Q: The target is an Rrf2 family protein from Actinomycetes: MLDIRFSSGLMAMLILAAAEEDGAPTLSSAQLAERMDTNASLVRKLLVPLARAELVVCTKGRAGGARLARPAEQITLAEIYRCSTGDKPLWNCRSGNEHDCRVAANAQSYFAELTAEAEQAVLGALGDRTLADGVRELQRLDREPSTSPAGTPHETASVEGLGRGK

The starting minibinder is: GSSMTKEEMIAQLREAFKDDISEEEFNRLLNIALRKVYSGKDTGSYKEAFNAFVDLYLEENGLLVFAD

Predicted structure:
Amino acid sequence: MLDIRFSSGLMAMLILAAAEEDGAPTLSSAQLAERMDTNASLVRKLLVPLARAELVVCTKGRAGGARLARPAEQITLAEIYRCSTGDKPLWNCRSGNEHDCRVAANAQSYFAELTAEAEQAVLGALGDRTLADGVRELQRLDREPSTSPAGTPHETASVEGLGRGK
Amino acid sequence: GSSMTKEEMIAQLREAFKDDISEEEFNRLLNIALRKVYSGKDTGSYKEAFNAFVDLYLEENGLLVFAD
């Protein structure tokens, strides 16, 4: 289960950044939830690590909400990745293994090495891209319809095709 | 629709918390959440139970919570 935490964190950050550009920098958890097609309480759960990392500022109360803590040009996608995934590895190793077998005795260390290499590859792919870069790319995509400019909407590949049926 | 069934609530909570809490802790929070909003009322109760579950988790773990 690799992508939902980062993609949800990035989506929230992109929505806040776009809202700031549109002159409404603070959004309630309900407003974010509506745009993310999810529940407001889950948005509040999602925002906790972002606020702890000082990527967002959350304000309580009737007029409360979330806003970017820093300009979008100063927030990298790598920062969002790190705080959204926290200390949870890409791949978990079963704990409490018996130590009589050299595979079982060393599996946690080996999976930790593989996970570290995989995470460095993810961070490398994200590079130095900023949240502002993401907003600009979304604006470009919105102005440039997919590959069917003749009025036939191109069906975009979506993640519901992961075979997550029952 | 605007209403949530019990089955939908449980399924969404299980997905949202599958990496965060044990099955035992999930069932404990679920029971508490259902009791807090269980008053014999309709489908709106399951949305309230959903929110109560999430907020209870956040409160018990000392995590930041804001209401808006």

All structures and binding changes here are computed predictions, not measurements.

In the binder, Asp20 of helix 1 forms a salt bridge with target Lys45, and terminal Asp68 touches target Ser28 and hydrogen-bonds to Ser29. Would p.Asp20Tyr + p.Asp68Leu be a gain or a loss?

A: A predicted loss, with no reliable placement. Both carboxylates go, probably taking their polar bonds along.

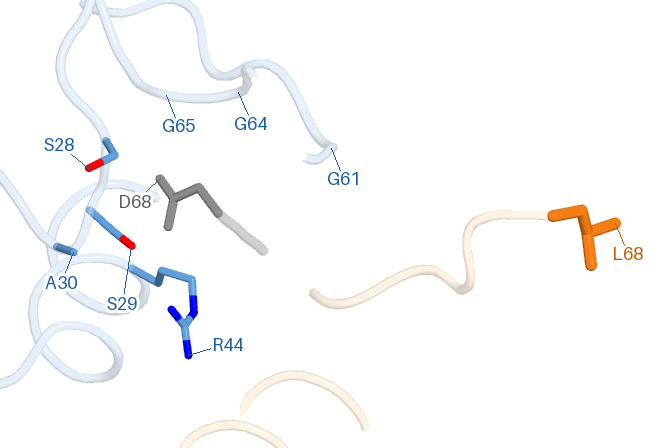
Overlaid on the incumbent's pose, p.Asp68Leu is shown near target Ser28 and Ser29, with old side chains gray, new ones orange and target residues blue. The close-ups each come from a single predicted structure, whose polar contacts are dashed; some don't hold up in repeat predictions, and the text doesn't count them.

Q: Ala16 in helix 1 grazes target Leu42 and Lys45; Val54 in helix 3 rests on target Ser41. Does p.Ala16Phe + p.Val54Gln improve on the incumbent?

A: No, predicted binding declines and the pose is uncertain. Either larger side chain might crowd the target's helix.

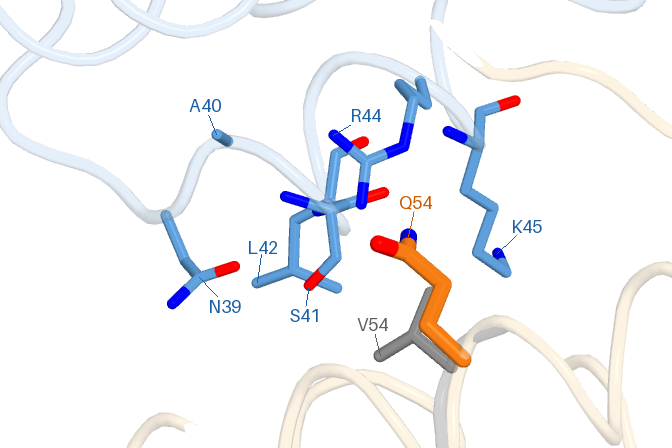
An overlay shows p.Val54Gln by target Ser41 and Lys45.

Q: Phe17 in helix 1 lies against target Lys45. Phe66, in the binder's tail loop, nestles among target Ser29, Arg44, Leu47, Cys58, Lys60 and Gly65. Would p.Phe17Lys + p.Phe66Leu make binding worse or better?

A: Much worse, by prediction, with no settled pose. Lysine may repel Lys45, and leucine may underfill the ring's pocket.

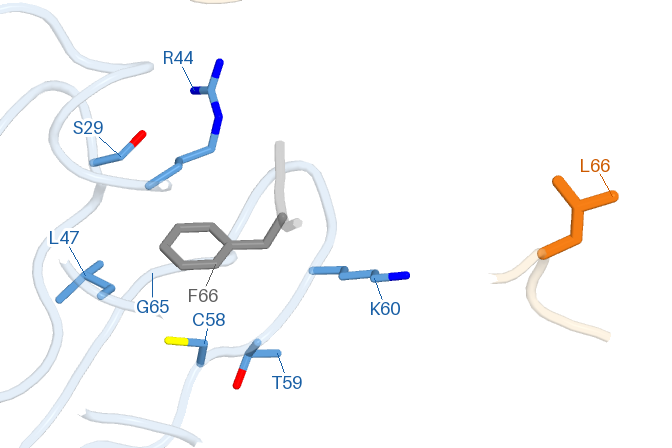
An overlay shows p.Phe66Leu among target Arg44, Leu47 and Cys58.

Q: In the tail, Gly62 has no lasting contact, while Leu63 touches target Val48 and Arg52. Is p.Gly62Ile + p.Leu63Glu a gain or a loss?

A: A computed loss, without a dependable pose. Isoleucine may restrict a turn that glycine allows, and glutamate seems ill suited to nonpolar Val48.

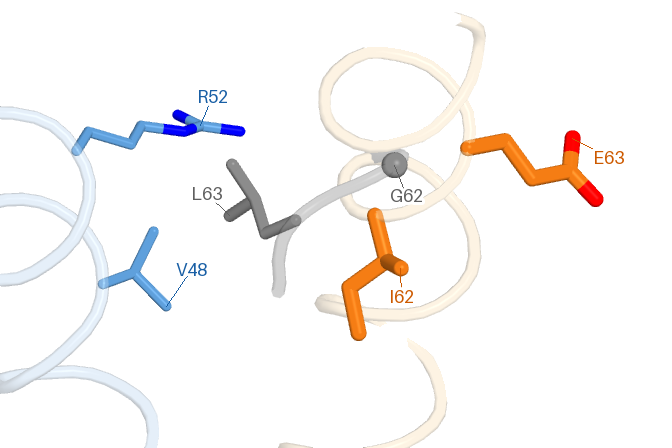
An overlay shows p.Gly62Ile + p.Leu63Glu near target Val48 and Arg52.

Q: Tail residue Ala67 brushes target Lys60 and Gly61. Together with changes at the Ser41 and Val48 contacts, does p.Val54Gln + p.Leu63Glu + p.Ala67Met improve binding?

A: No, predicted binding falls sharply and placement is unclear. Making two hydrophobic contacts polar could explain it.

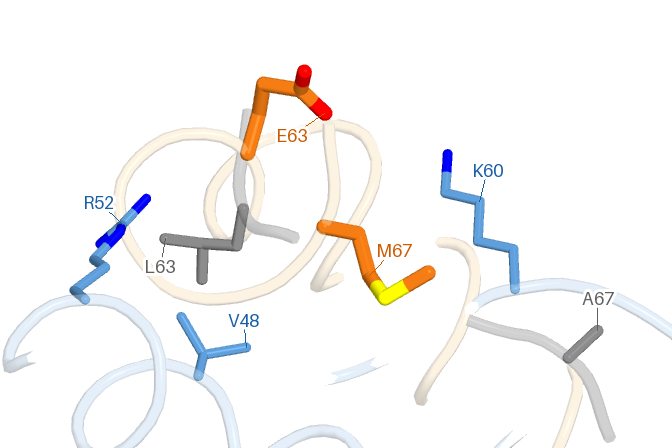
An overlay shows p.Leu63Glu + p.Ala67Met near target Val48, Arg52 and Lys60.

Q: Asn51 in helix 3 hydrogen-bonds to target Asn39 and Ser41, and Phe17 covers target Lys45. Is p.Phe17Met + p.Asn51Leu worse or better?

A: Far worse in the model, which finds no convincing pose. Leucine cannot make those hydrogen bonds, though methionine may share the blame.

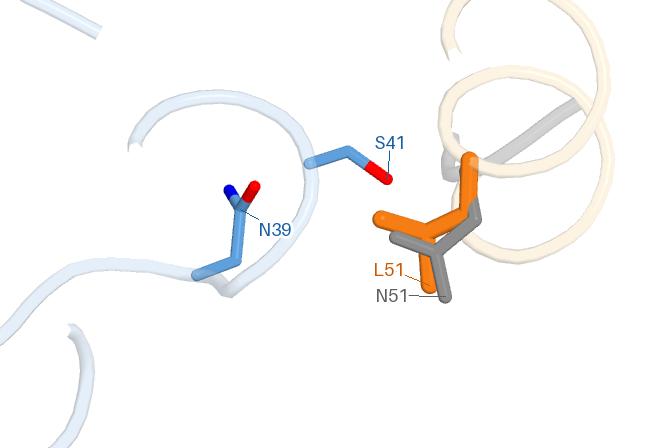
The mutation p.Asn51Leu appears beside target Asn39 and Ser41.

Q: Phe50 in helix 3 leans on target Asn39 and Leu42, and Leu63 on target Val48 and Arg52. Would p.Phe50Tyr + p.Leu63Ala be a gain or a loss?

A: An expected loss, with the pose unresolved. Alanine probably covers too little of Val48, and the added hydroxyl may fit poorly.

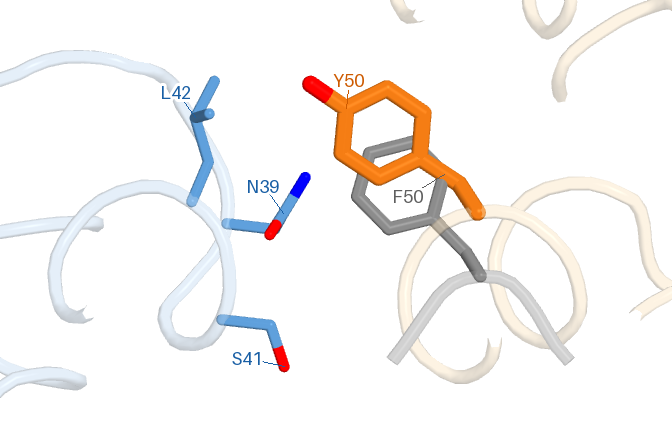
The mutation p.Phe50Tyr appears beside target Asn39 and Leu42.

Q: Asn51 and Val54 both meet target Ser41, while tail residue Val65 skims target Arg44 and Lys60. Does p.Asn51Asp + p.Val54Leu + p.Val65Ile improve binding?

A: No, computed binding declines, leaving no trustworthy pose. The changes are modest, but leucine may be too long beside Ser41.

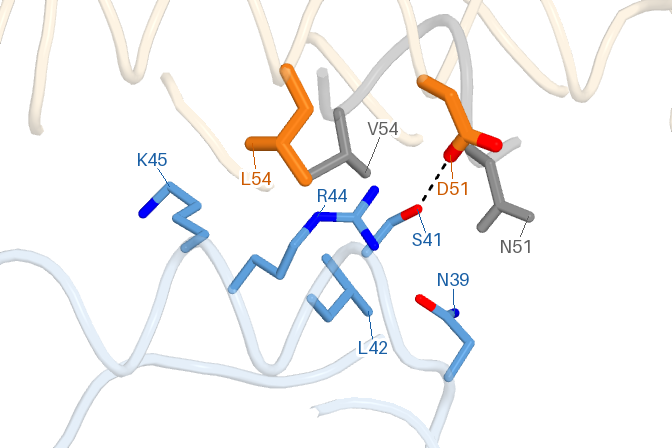
The pair p.Asn51Asp + p.Val54Leu appears near target Asn39 and Ser41.

Q: Ala16 sits at the edge of target Lys45, and Phe66 fills its pocket. Is p.Ala16Lys + p.Phe66Ser worse or better?

A: Much worse, as predicted, with no clear docking. Serine would leave the pocket largely empty, and lysine brings like charges together.

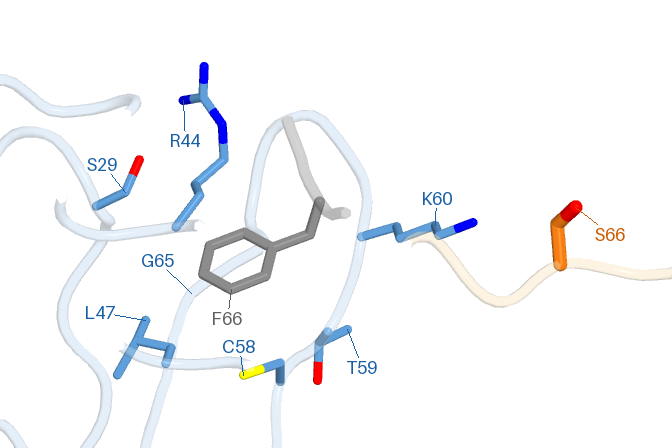
An overlay shows p.Phe66Ser among target Arg44, Leu47 and Cys58.

Q: Leu58 in helix 3 lies across target Arg44 and Lys45; tail residue Leu64 just reaches target Lys60. Is p.Leu58Glu + p.Leu64Asp a gain or a loss?

A: A predicted loss, and the pose is doubtful. Arginine and lysine have nonpolar stems, and covering these may matter more here than matching their charge.

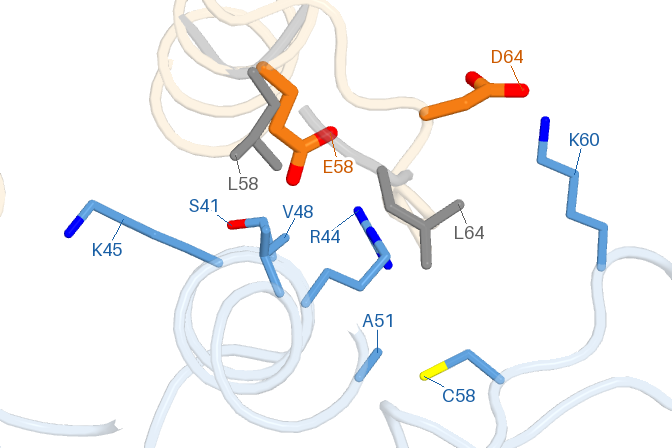
An overlay shows p.Leu58Glu + p.Leu64Asp near target Arg44, Lys45 and Lys60.

Q: In helix 1, Ala16 grazes target Leu42, and Asp19 has a backbone-mediated hydrogen bond with target Lys88. Does p.Ala16Asp + p.Asp19Phe improve binding?

A: No, modelled binding declines, with no firm placement. Moving an acid away from Lys88 and toward nonpolar Leu42 may be unfavorable.

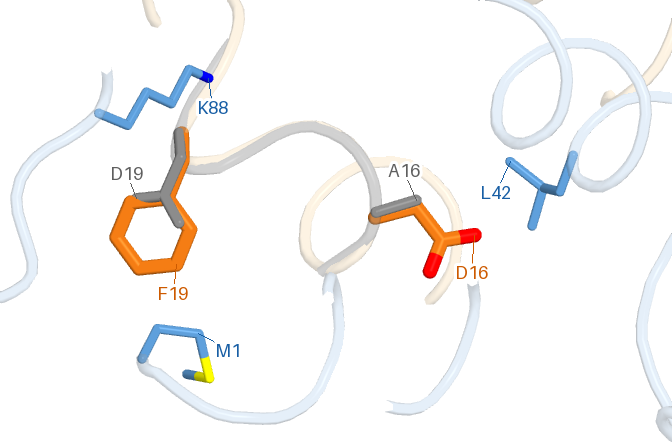
An overlay shows p.Ala16Asp + p.Asp19Phe near target Leu42 and Lys88.

Q: Asn51 bonds to target Asn39 and Ser41, Phe53 in helix 3 has no regular target partner, and Ala67 brushes target Lys60 and Gly61. Is p.Asn51Asp + p.Phe53Ala + p.Ala67Lys worse or better?

A: Better, by prediction, so this becomes the incumbent. Asp51 keeps only the Ser41 bond, Ala53 stays clear of the target, and Lys67 brushes Gly61. Binder Val54 gains target Lys45, while Leu63 loses target Arg52. These contacts do not explain the gain or single out a mutation.

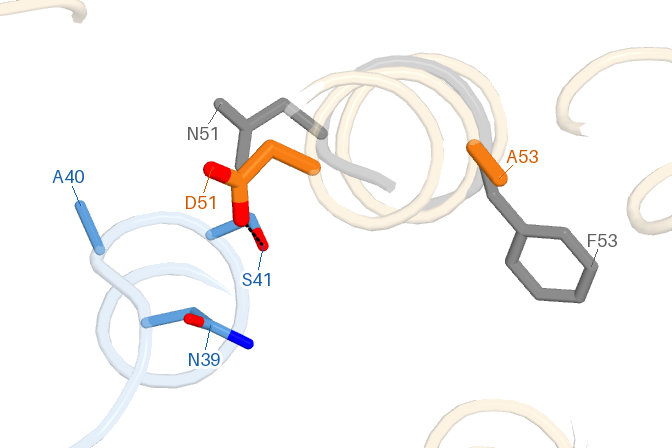
The pair p.Asn51Asp + p.Phe53Ala appears with target Asn39 and Ser41.

Q: Now Leu64 skims target Arg44 and Lys60, and Val65 rests on target Cys58. Would p.Leu64Ser + p.Val65Leu be a gain or a loss?

A: Neither one in the prediction, so the incumbent stays. Ser64 only grazes Lys60, and Leu65 adds target Leu47 and Val48. However, binder Asp19 loses its Lys88 bond and Asp68 its packing on Ser29, perhaps offsetting that.

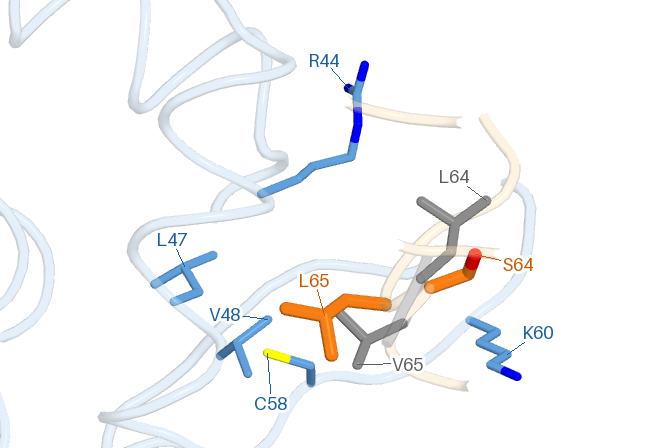
The pair p.Leu64Ser + p.Val65Leu appears near target Leu47, Val48, Cys58 and Lys60.

Q: Asp51 hydrogen-bonds to target Ser41, and Val54 touches both Ser41 and Lys45. Does p.Asp51Tyr + p.Val54Leu improve on the incumbent?

A: No, predicted binding drops steeply, with no credible pose. Two bulkier residues probably crowd Ser41.

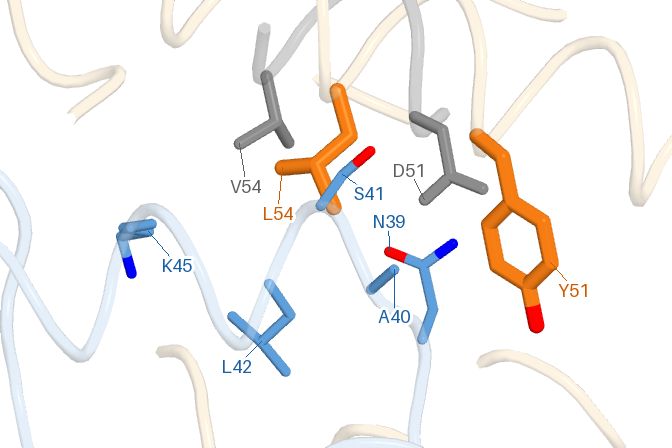
The pair p.Asp51Tyr + p.Val54Leu appears near target Ser41 and Lys45.

Q: Phe50 covers target Asn39 and Leu42, and Asp55 in helix 3 forms a salt bridge with target Arg44. Is p.Phe50Arg + p.Asp55Trp worse or better?

A: Far worse, as computed, and the pose is undetermined. Likely costs are the broken charge pair and a charge placed against Leu42.

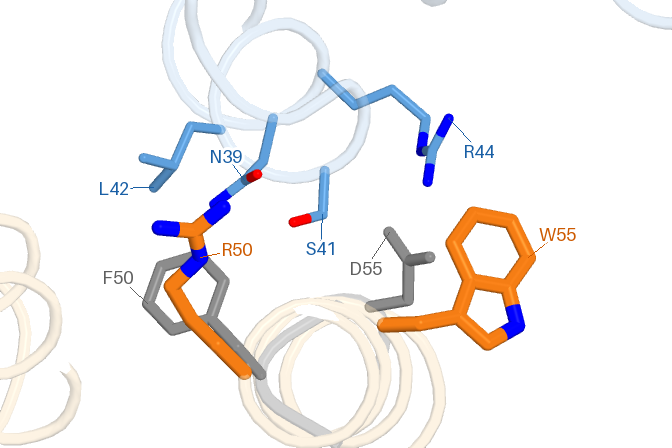
An overlay shows p.Phe50Arg + p.Asp55Trp near target Leu42 and Arg44.

Q: Val54 and Leu58, a helical turn apart, together cover target Ser41, Arg44 and Lys45. Is p.Val54Leu + p.Leu58Ile a gain or a loss?

A: A large predicted loss, with no assured placement. Both remain hydrophobic, which suggests that shape matters here too.

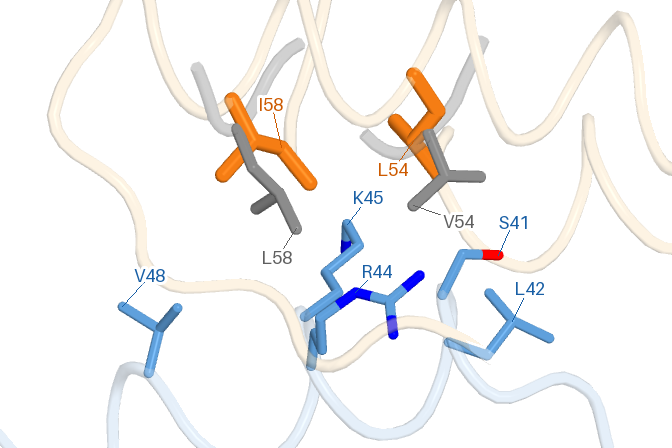
An overlay shows p.Val54Leu + p.Leu58Ile near target Ser41, Arg44 and Lys45.

Q: With Val54 against target Ser41 and Lys45, and Phe66 in its pocket, does p.Val54Leu + p.Phe66Trp improve binding?

A: No, expected binding falls a long way and the pose is unsettled. Tryptophan may overfill the pocket, but every design with Leu54 loses, so the cause is ambiguous.

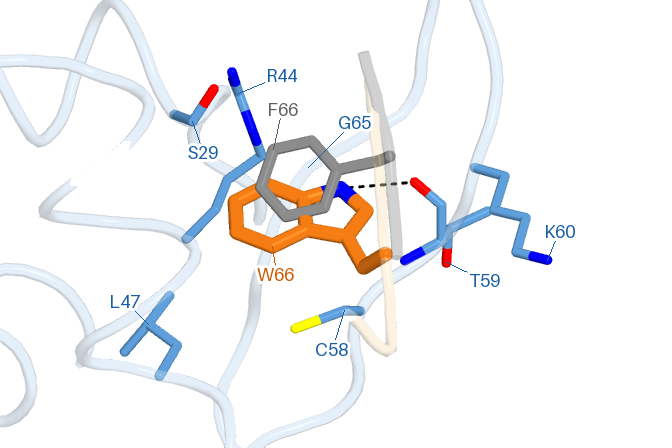
The mutation p.Phe66Trp appears among target Arg44, Leu47 and Cys58.

Q: Gly1, at the binder's N terminus, has no steady contact, and Phe17 lies on target Lys45. Is p.Gly1Ser + p.Phe17Leu worse or better?

A: Better in the model, making it the incumbent. Ser1 also lacks contacts, and Leu17 keeps Lys45. Binder Asp19 trades its backbone bond for a salt bridge with target Lys88, and Asp51 gains a bond to target Asn39. The smaller leucine may let the helices settle closer, though it is never tested alone.

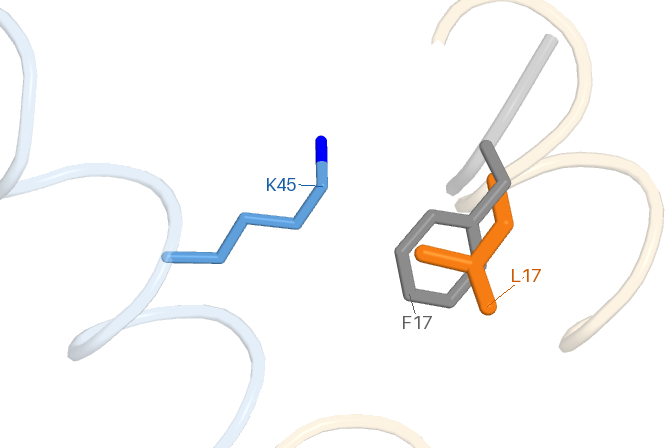
The mutation p.Phe17Leu appears beside target Lys45.

Q: Leu64 only skims target Arg44 and Lys60, and Val65 touches target Cys58. Would p.Leu64Tyr + p.Val65Pro be a gain or a loss?

A: A predicted gain, and it is kept. Tyr64 lies against Arg44 and Lys60, while Pro65 meets target Arg44, Leu47, Val48 and Cys58. Binder Lys67 now pairs backbone to backbone with Cys58 and Lys60, although Phe66 loses Lys60 and Asp68 its Ser29 bonds. Plausibly, the aromatic ring covers the basic residues' stems while proline stiffens the tail along the target's strand.

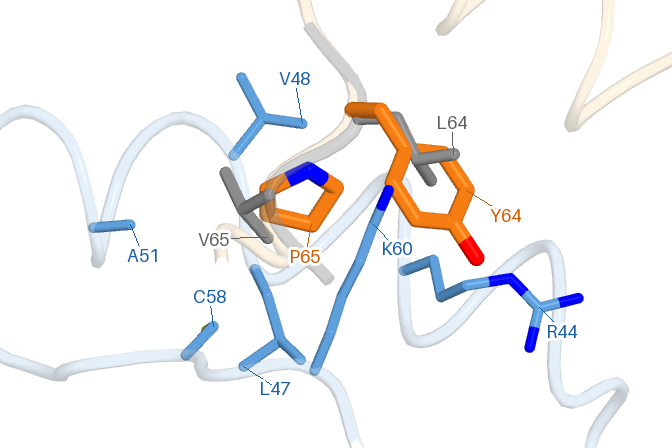
The pair p.Leu64Tyr + p.Val65Pro appears among target Arg44, Leu47, Val48, Cys58 and Lys60.

Q: Which design is best overall?

A: That last one, with a confidently modelled interface and far better predicted binding than the start. It carries p.Gly1Ser + p.Phe17Leu + p.Asn51Asp + p.Phe53Ala + p.Leu64Tyr + p.Val65Pro + p.Ala67Lys.

Its sequence is: SSSMTKEEMIAQLREALKDDISEEEFNRLLNIALRKVYSGKDTGSYKEAFDAAVDLYLEENGLYPFKD

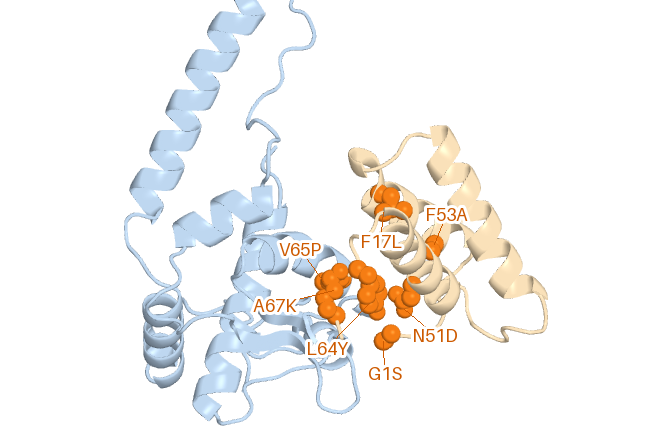
The final complex has the target in pale blue, the binder in pale orange and side chains that differ from the start as orange spheres.

Q: What does this target want from a binder?

A: The predictions favor acids at the tips of its basic residues and nonpolar cover along their stems. Binder Asp19, Asp20 and Asp55 pair with target Arg5, Lys45 and Arg44 respectively, while Leu17, Val54 and Leu58 surround Lys45. Binder Phe50 covers target Leu42, and a small polar residue at 51 bonds to target Ser41.

In the tail, they favor Leu63 on target Val48, Tyr64 and Pro65 around target Arg44, Phe66 in the pocket by target Leu47 and Cys58, and the backbone of residue 67 along the target's strand.

They disfavor larger residues at binder positions 16 and 54, hydrophobic bulk at 51, charges at 50, 58 and 63, replacing those aspartates, and resizing Phe66. Since every design combines mutations, each single-position preference remains an inference.